Side-chain replacements in a nanobody against a small ubiquitin-related modifier

The target was the small ubiquitin-related modifier of Plectus sambesii: MSQSSEEVDKKPLKAINTDGPPSESKEDKSLTLKVKDQNGVELTFRYKKTATLHKLFDYYCEQMNFSAALVRFIYDGVHILAKQTPEELNLKDGDVIEVFARQDGGGRHYY

The starting nanobody, numbered sequentially rather than by an antibody scheme: QVQLVESGGGLVQPGRSLRLSCAASGYPVSSYINAWYRQAPGKQRELVASIVDEDMLAYADSVKGRFTISRDNGKNTVYLQMNSLKPEDTAVYYCNVNRSSYWGQGTQVTVSS

Backbone model:
Amino acid sequence: MSQSSEEVDKKPLKAINTDGPPSESKEDKSLTLKVKDQNGVELTFRYKKTATLHKLFDYYCEQMNFSAALVRFIYDGVHILAKQTPEELNLKDGDVIEVFARQDGGGRHYY
Amino acid sequence: QVQLVESGGGLVQPGRSLRLSCAASGYPVSSYINAWYRQAPGKQRELVASIVDEDMLAYADSVKGRFTISRDNGKNTVYLQMNSLKPEDTAVYYCNVNRSSYWGQGTQVTVSS
Repeated sequence: MSQSSEEVDKKPLKAINTDGPPSESKEDKSLTLKVKDQNGVELTFRYKKTATLHKLFDYYCEQMNFSAALVRFIYDGVHILAKQTPEELNLKDGDVIEVFARQDGGGRHYY
Repeated sequence: QVQLVESGGGLVQPGRSLRLSCAASGYPVSSYINAWYRQAPGKQRELVASIVDEDMLAYADSVKGRFTISRDNGKNTVYLQMNSLKPEDTAVYYCNVNRSSYWGQGTQVTVSS
């Protein structure tokens, strides 16, 4: 991978919201979550319990090249929403969030 | 201009540790998603670890518990601490920002007895 930077993508760098305390040394403020898709591809996250799942869902979709409108996030068989927090959902260390593709590419018919 | 320079790779025995550094310029590492990827010969480049912010870190399942991503905002540098290295960790390691087209040149990590 000795590639030059002459391939200029028109996509500019976009800063990410970095609100919140910088250091969490206690395990009670963060937890470990796994997110996996139907193909068995998974990522492990260290995540603040009181943060909404917006950042996790956005990151996962972008990293896996999913459109958020085309997937559902499921915990324990229940559709979970980006506005919820791990604390509200009573998530525990090592819990798994599953990502399921919606049936069509439009994403609107399954609502 | 965005520039990313990886360093810290080398040849090590299994079970040992290495710390990779990514010196960034042209943007503050504190405000963007920083990530480490790796590519072994004949394989696709894969995500190893990402620091989205101090409240959210992501790791590939294959490295969880062994690798730690961090950053030093004052030095504008991103780190990958790699412990308990295994032969399957052998790869060229690249840093990246915001999943962009900006990549460093990579640093070779070889884990071999």

All structures here were modeled, so every effect on binding is a prediction rather than a measurement.

The first candidate changed the binder's aspartate 53 to serine, and predicted binding went down. In CDR2, Asp53 had formed a salt bridge with target Lys55, which the short, neutral serine hardly reached. Losing that charge pair probably hurt, though the binder also shifted and its Ser50 stopped packing against target Tyr59.

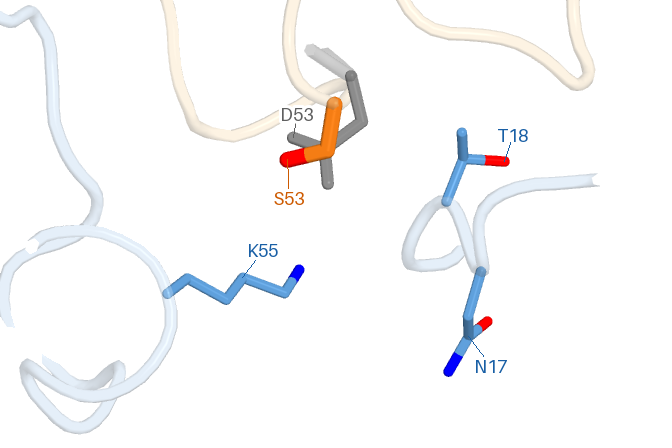
Aspartate 53 to serine near target Thr18 and Lys55, with the old side chain gray, the new one orange and target residues blue. Here and below, any dashes link polar atoms that lie close in one sampled model; a bond that most other predictions lack is treated as absent in the text.

Changing valine 97 to tyrosine and arginine 99 to serine, both in CDR3, gave a large loss of predicted affinity. Position 97 had no consistent contact either way. Arg99 had packed against target Glu62 and formed a salt bridge with it, whereas serine only grazed it. That was a plausible cost, but the two replacements were not separated.

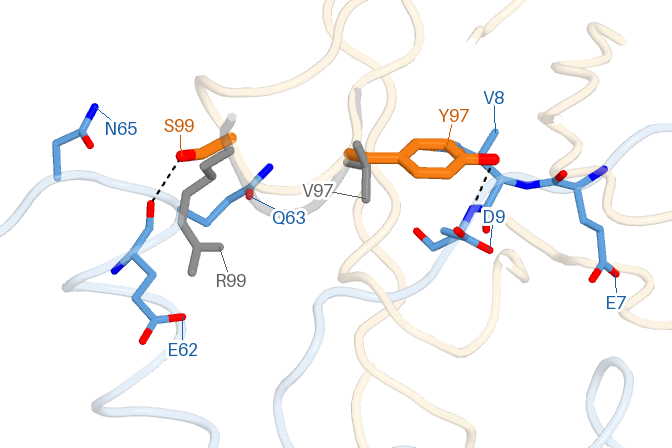
Valine 97 to tyrosine and arginine 99 to serine, with target Glu62, Gln63 and Asn65.

The valine 97 to asparagine variant was a weaker predicted binder than the starting design. Neither side chain held a lasting contact, so the effect may have been indirect. The pose moved, loosening binder Leu47 from target Gln63 and binder Ser50 from target Tyr59.

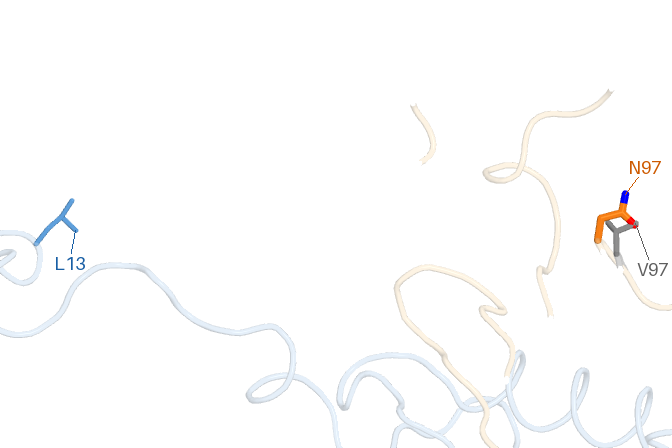
Valine 97 to asparagine near target Leu13.

With alanine 58 changed to valine, predicted binding went up. This CDR2 alanine had packed against target Phe45 and Tyr59. Valine kept both and also reached target Leu43, apparently filling the hydrophobic patch better. This candidate became the current lead.

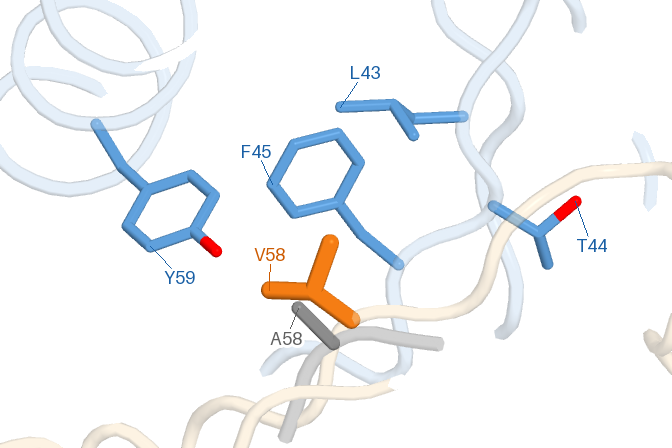
Alanine 58 to valine beside target Leu43, Phe45 and Tyr59.

Taking valine 58 to isoleucine brought a steep drop in predicted affinity. Isoleucine touched the same three target residues, so the contacts alone did not explain it. The pose shifted, perhaps because the patch had no room for another carbon.

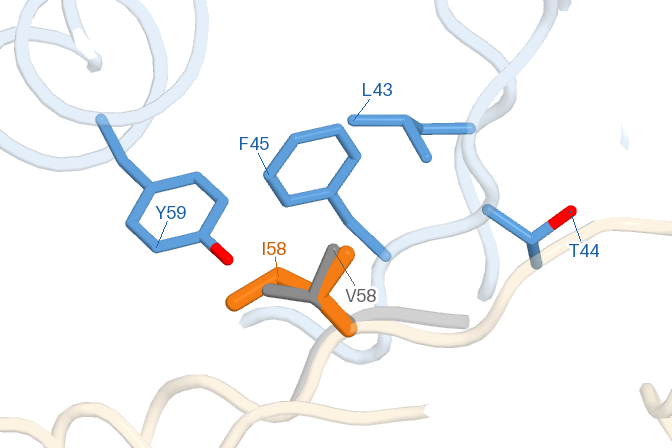
Valine 58 to isoleucine beside target Leu43, Phe45 and Tyr59.

The candidate combining proline 28 to threonine with valine 58 to alanine was predicted to bind more weakly than the current lead. Position 28, in CDR1, had no stable contact before or after, while alanine gave up target Leu43. That agreed with the earlier preference for valine, although threonine may have contributed.

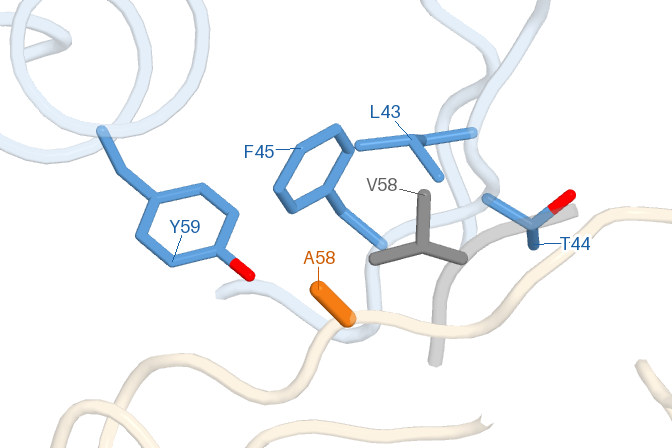
Valine 58 to alanine beside target Leu43, Phe45 and Tyr59.

When valine 52 went to isoleucine, predicted binding fell sharply. Both CDR2 side chains rested against target Tyr59, but the binder moved, and its Ser50 and Arg99 lost their packing on that ring. The extra bulk may have pushed these other partners away.

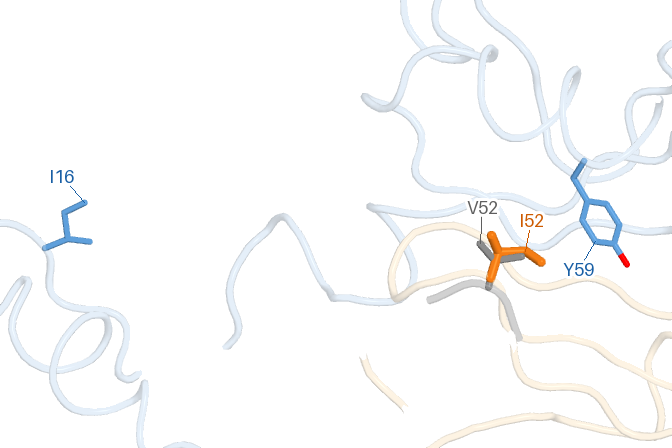
Valine 52 to isoleucine near target Ile16 and Tyr59.

Leucine 57 to tryptophan produced a large loss of predicted affinity. Leu57, in CDR2, had packed against target Arg46 and shared a backbone hydrogen bond with it. Tryptophan kept the bond but packed against target Pro22 instead. The big ring probably drove the accompanying shift, which cost binder Ser50 its packing on target Tyr59.

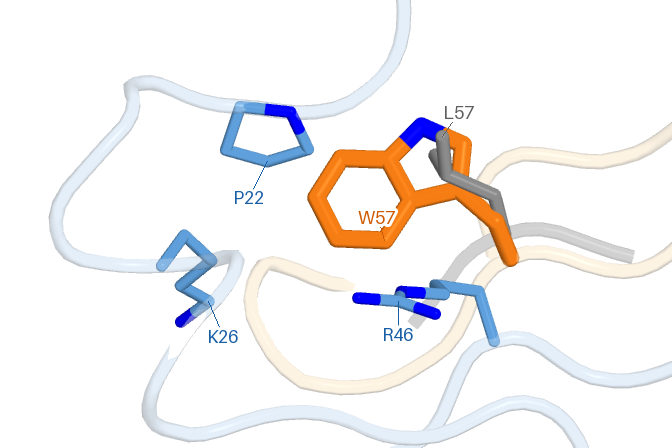
Leucine 57 to tryptophan with target Pro22, Lys26 and Arg46.

The leucine 57 to aspartate variant was about equal to the current lead in predicted binding. Aspartate preserved both the backbone bond and the packing with target Arg46, suggesting that this position did not need a hydrophobic side chain. Leucine was retained.

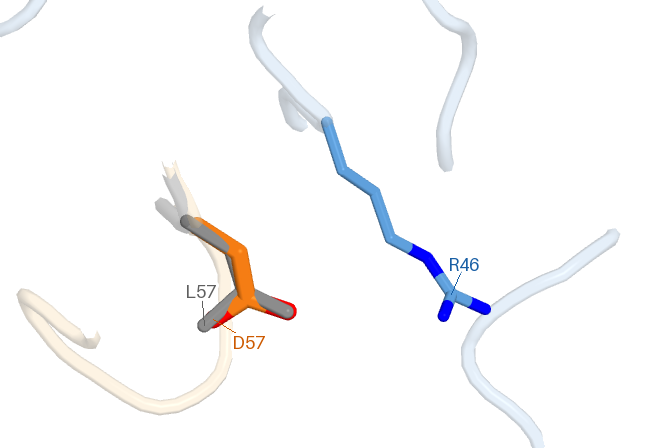
Leucine 57 to aspartate beside target Arg46.

On changing aspartate 55 to tryptophan, predicted binding rose. Asp55, in CDR2, had packed against target Lys48 and bonded to it backbone to backbone. Tryptophan kept both interactions and added packing against target Lys26 and Lys29, while binder Glu54 gained a salt bridge to Lys26. Lysines have long hydrocarbon stems, which likely suited the broad ring. This became the current lead.

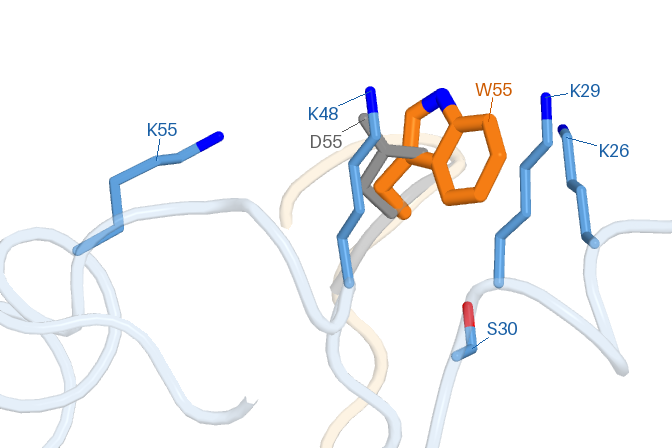
Aspartate 55 to tryptophan among target Lys26, Lys29 and Lys48.

Aspartate 53 to glutamine together with glutamate 54 to glutamine lowered predicted affinity. Gln53 still lay against target Lys55 and Gln54 brushed target Lys26, but both salt bridges were gone. Binder Tyr37 and Ser50 also lost hydrogen bonds to target Gln63 and Tyr59, respectively. Removing negative charge beside lysines was a likely cause, though neither replacement was tested alone.

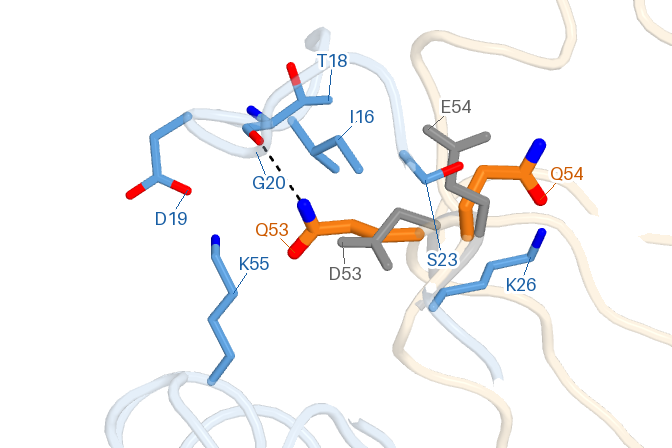
Aspartate 53 and glutamate 54 to glutamine, with target Thr18, Lys26 and Lys55.

The aspartate 53 to glutamate variant was predicted to bind much like the current lead, and was not kept. The salt bridge to target Lys55 survived, although binder Glu54 lost its bridge and Trp55 traded target Lys26 for other neighbors. Charge at 53 seemed to matter more than length.

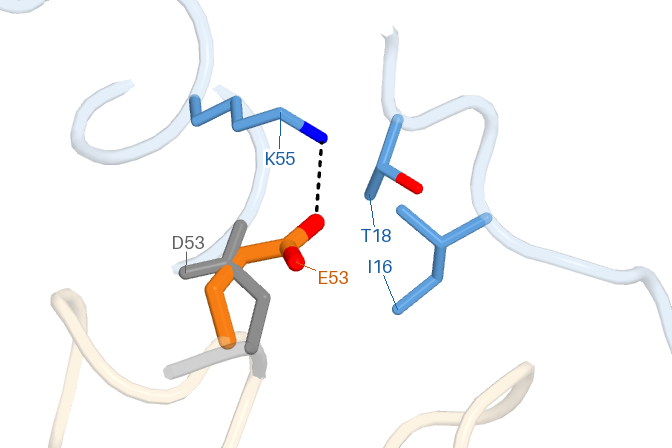
Aspartate 53 to glutamate near target Thr18 and Lys55.

With isoleucine 33 changed to valine and valine 52 to leucine, predicted binding went far down. Position 33, in CDR1, only skimmed target Tyr59 in either form, and Leu52 still packed against it. These contacts offered no explanation, though the pose moved and crowding at 52 would fit the earlier isoleucine result.

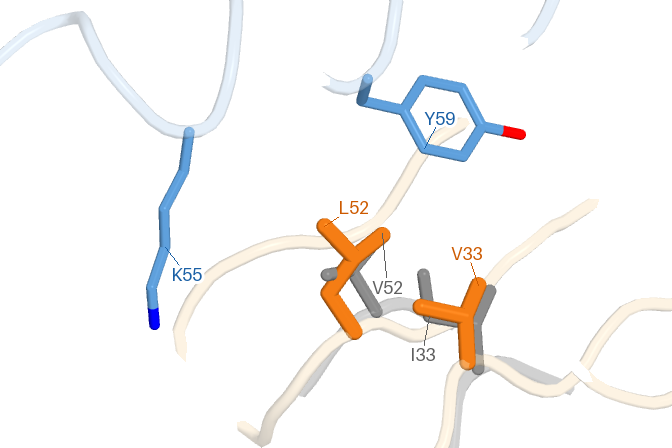
Isoleucine 33 to valine and valine 52 to leucine, near target Lys55 and Tyr59.

Changing the binder's tyrosine 59 to phenylalanine and arginine 99 to tryptophan yielded a gain in predicted affinity. Phe59, in CDR2, kept the backbone hydrogen bond to target Thr44. Like Arg99 in the current lead, Trp99 packed against target Tyr59 and Glu62 and hydrogen bonded to target Gln63. Binder Trp55 lost its backbone bond to target Lys48. A flat, rigid ring at 99 may have packed better, but the contacts did not show which replacement helped. Both went into the new current lead.

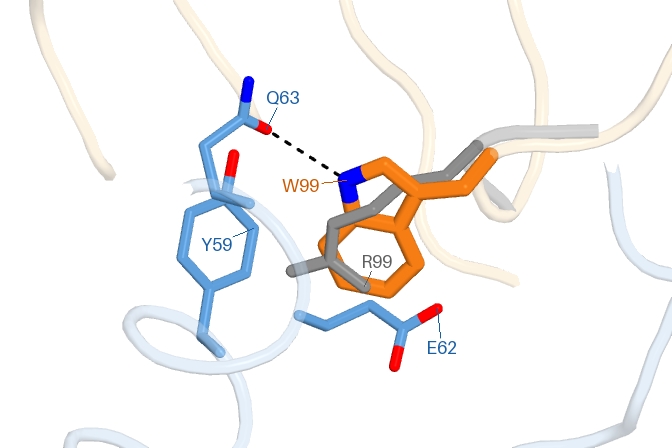
Arginine 99 to tryptophan against target Tyr59, Glu62 and Gln63.

The candidate with asparagine 98 to glycine and serine 100 to threonine was roughly level with the current lead in predicted binding. Asn98 had hydrogen bonded to the backbone of target Lys14, and Ser100 had lightly touched target Lys11 and Leu13. Neither new residue held a contact, so these CDR3 interactions seemed dispensable. The current lead stayed.

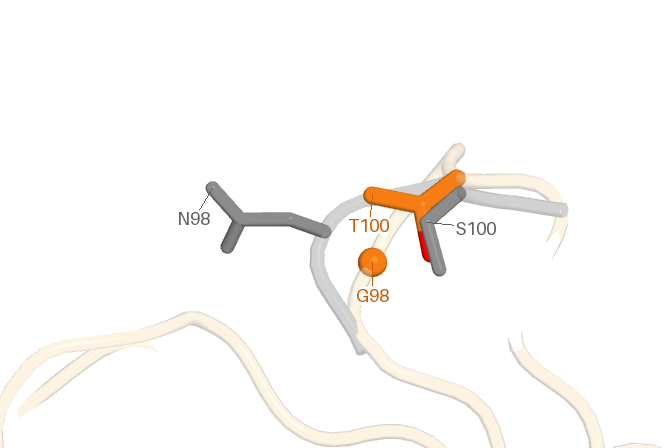
Asparagine 98 to glycine and serine 100 to threonine, with no target residue close enough to draw.

After serine 50 went to glycine and valine 58 to tyrosine, predicted binding dropped greatly. Glycine lost the serine's hydrogen bond and packing with target Tyr59. Tyr58 kept target Phe45 but exchanged Leu43 and Tyr59 for Gln63, probably being too large for valine's place. Either replacement could have been responsible.

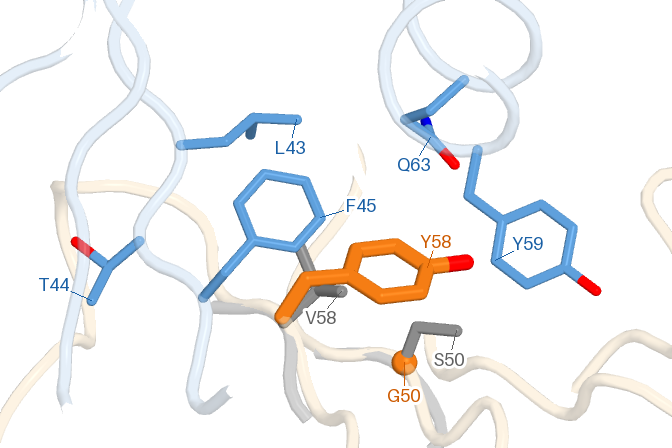
Serine 50 to glycine and valine 58 to tyrosine, with target Leu43, Phe45, Tyr59 and Gln63.

The best design carried Trp55, Val58, Phe59 and Trp99, and was predicted to bind far better than the start, with a confidently modeled interface: QVQLVESGGGLVQPGRSLRLSCAASGYPVSSYINAWYRQAPGKQRELVASIVDEWMLVFADSVKGRFTISRDNGKNTVYLQMNSLKPEDTAVYYCNVNWSSYWGQGTQVTVSS

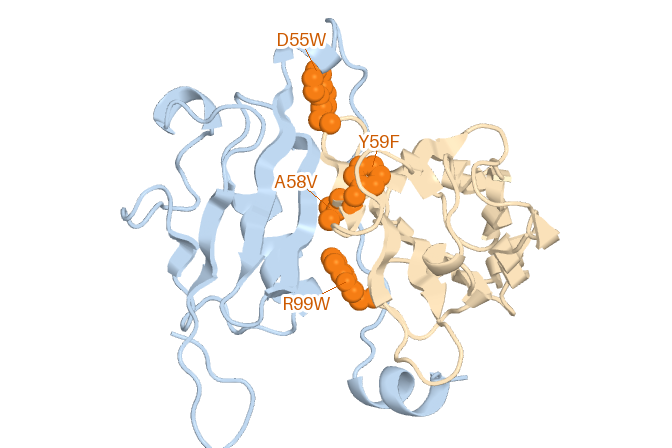
The final complex, with the target pale blue, the binder pale orange and the changed side chains as orange spheres.

For this target, the predictions favor a close fit around its Leu43, Phe45 and Tyr59. Valine suited binder positions 52 and 58, alongside Ser50 and Met56, although methionine was never varied. Binder positions 57 and 59 supplied backbone hydrogen bonds to target Arg46 and Thr44, with leucine or aspartate serving at 57.

Around that core, the predictions favor an acid at binder position 53 facing target Lys55, and tryptophan at 55 among target Lys26, Lys29 and Lys48. They also favor a large side chain at 99 by target Tyr59, Glu62 and Gln63, though tryptophan there was only tested together with binder Phe59. They argue against anything larger than valine at 52 or 58, tryptophan at 57, asparagine at 97, and removing the charge at 53.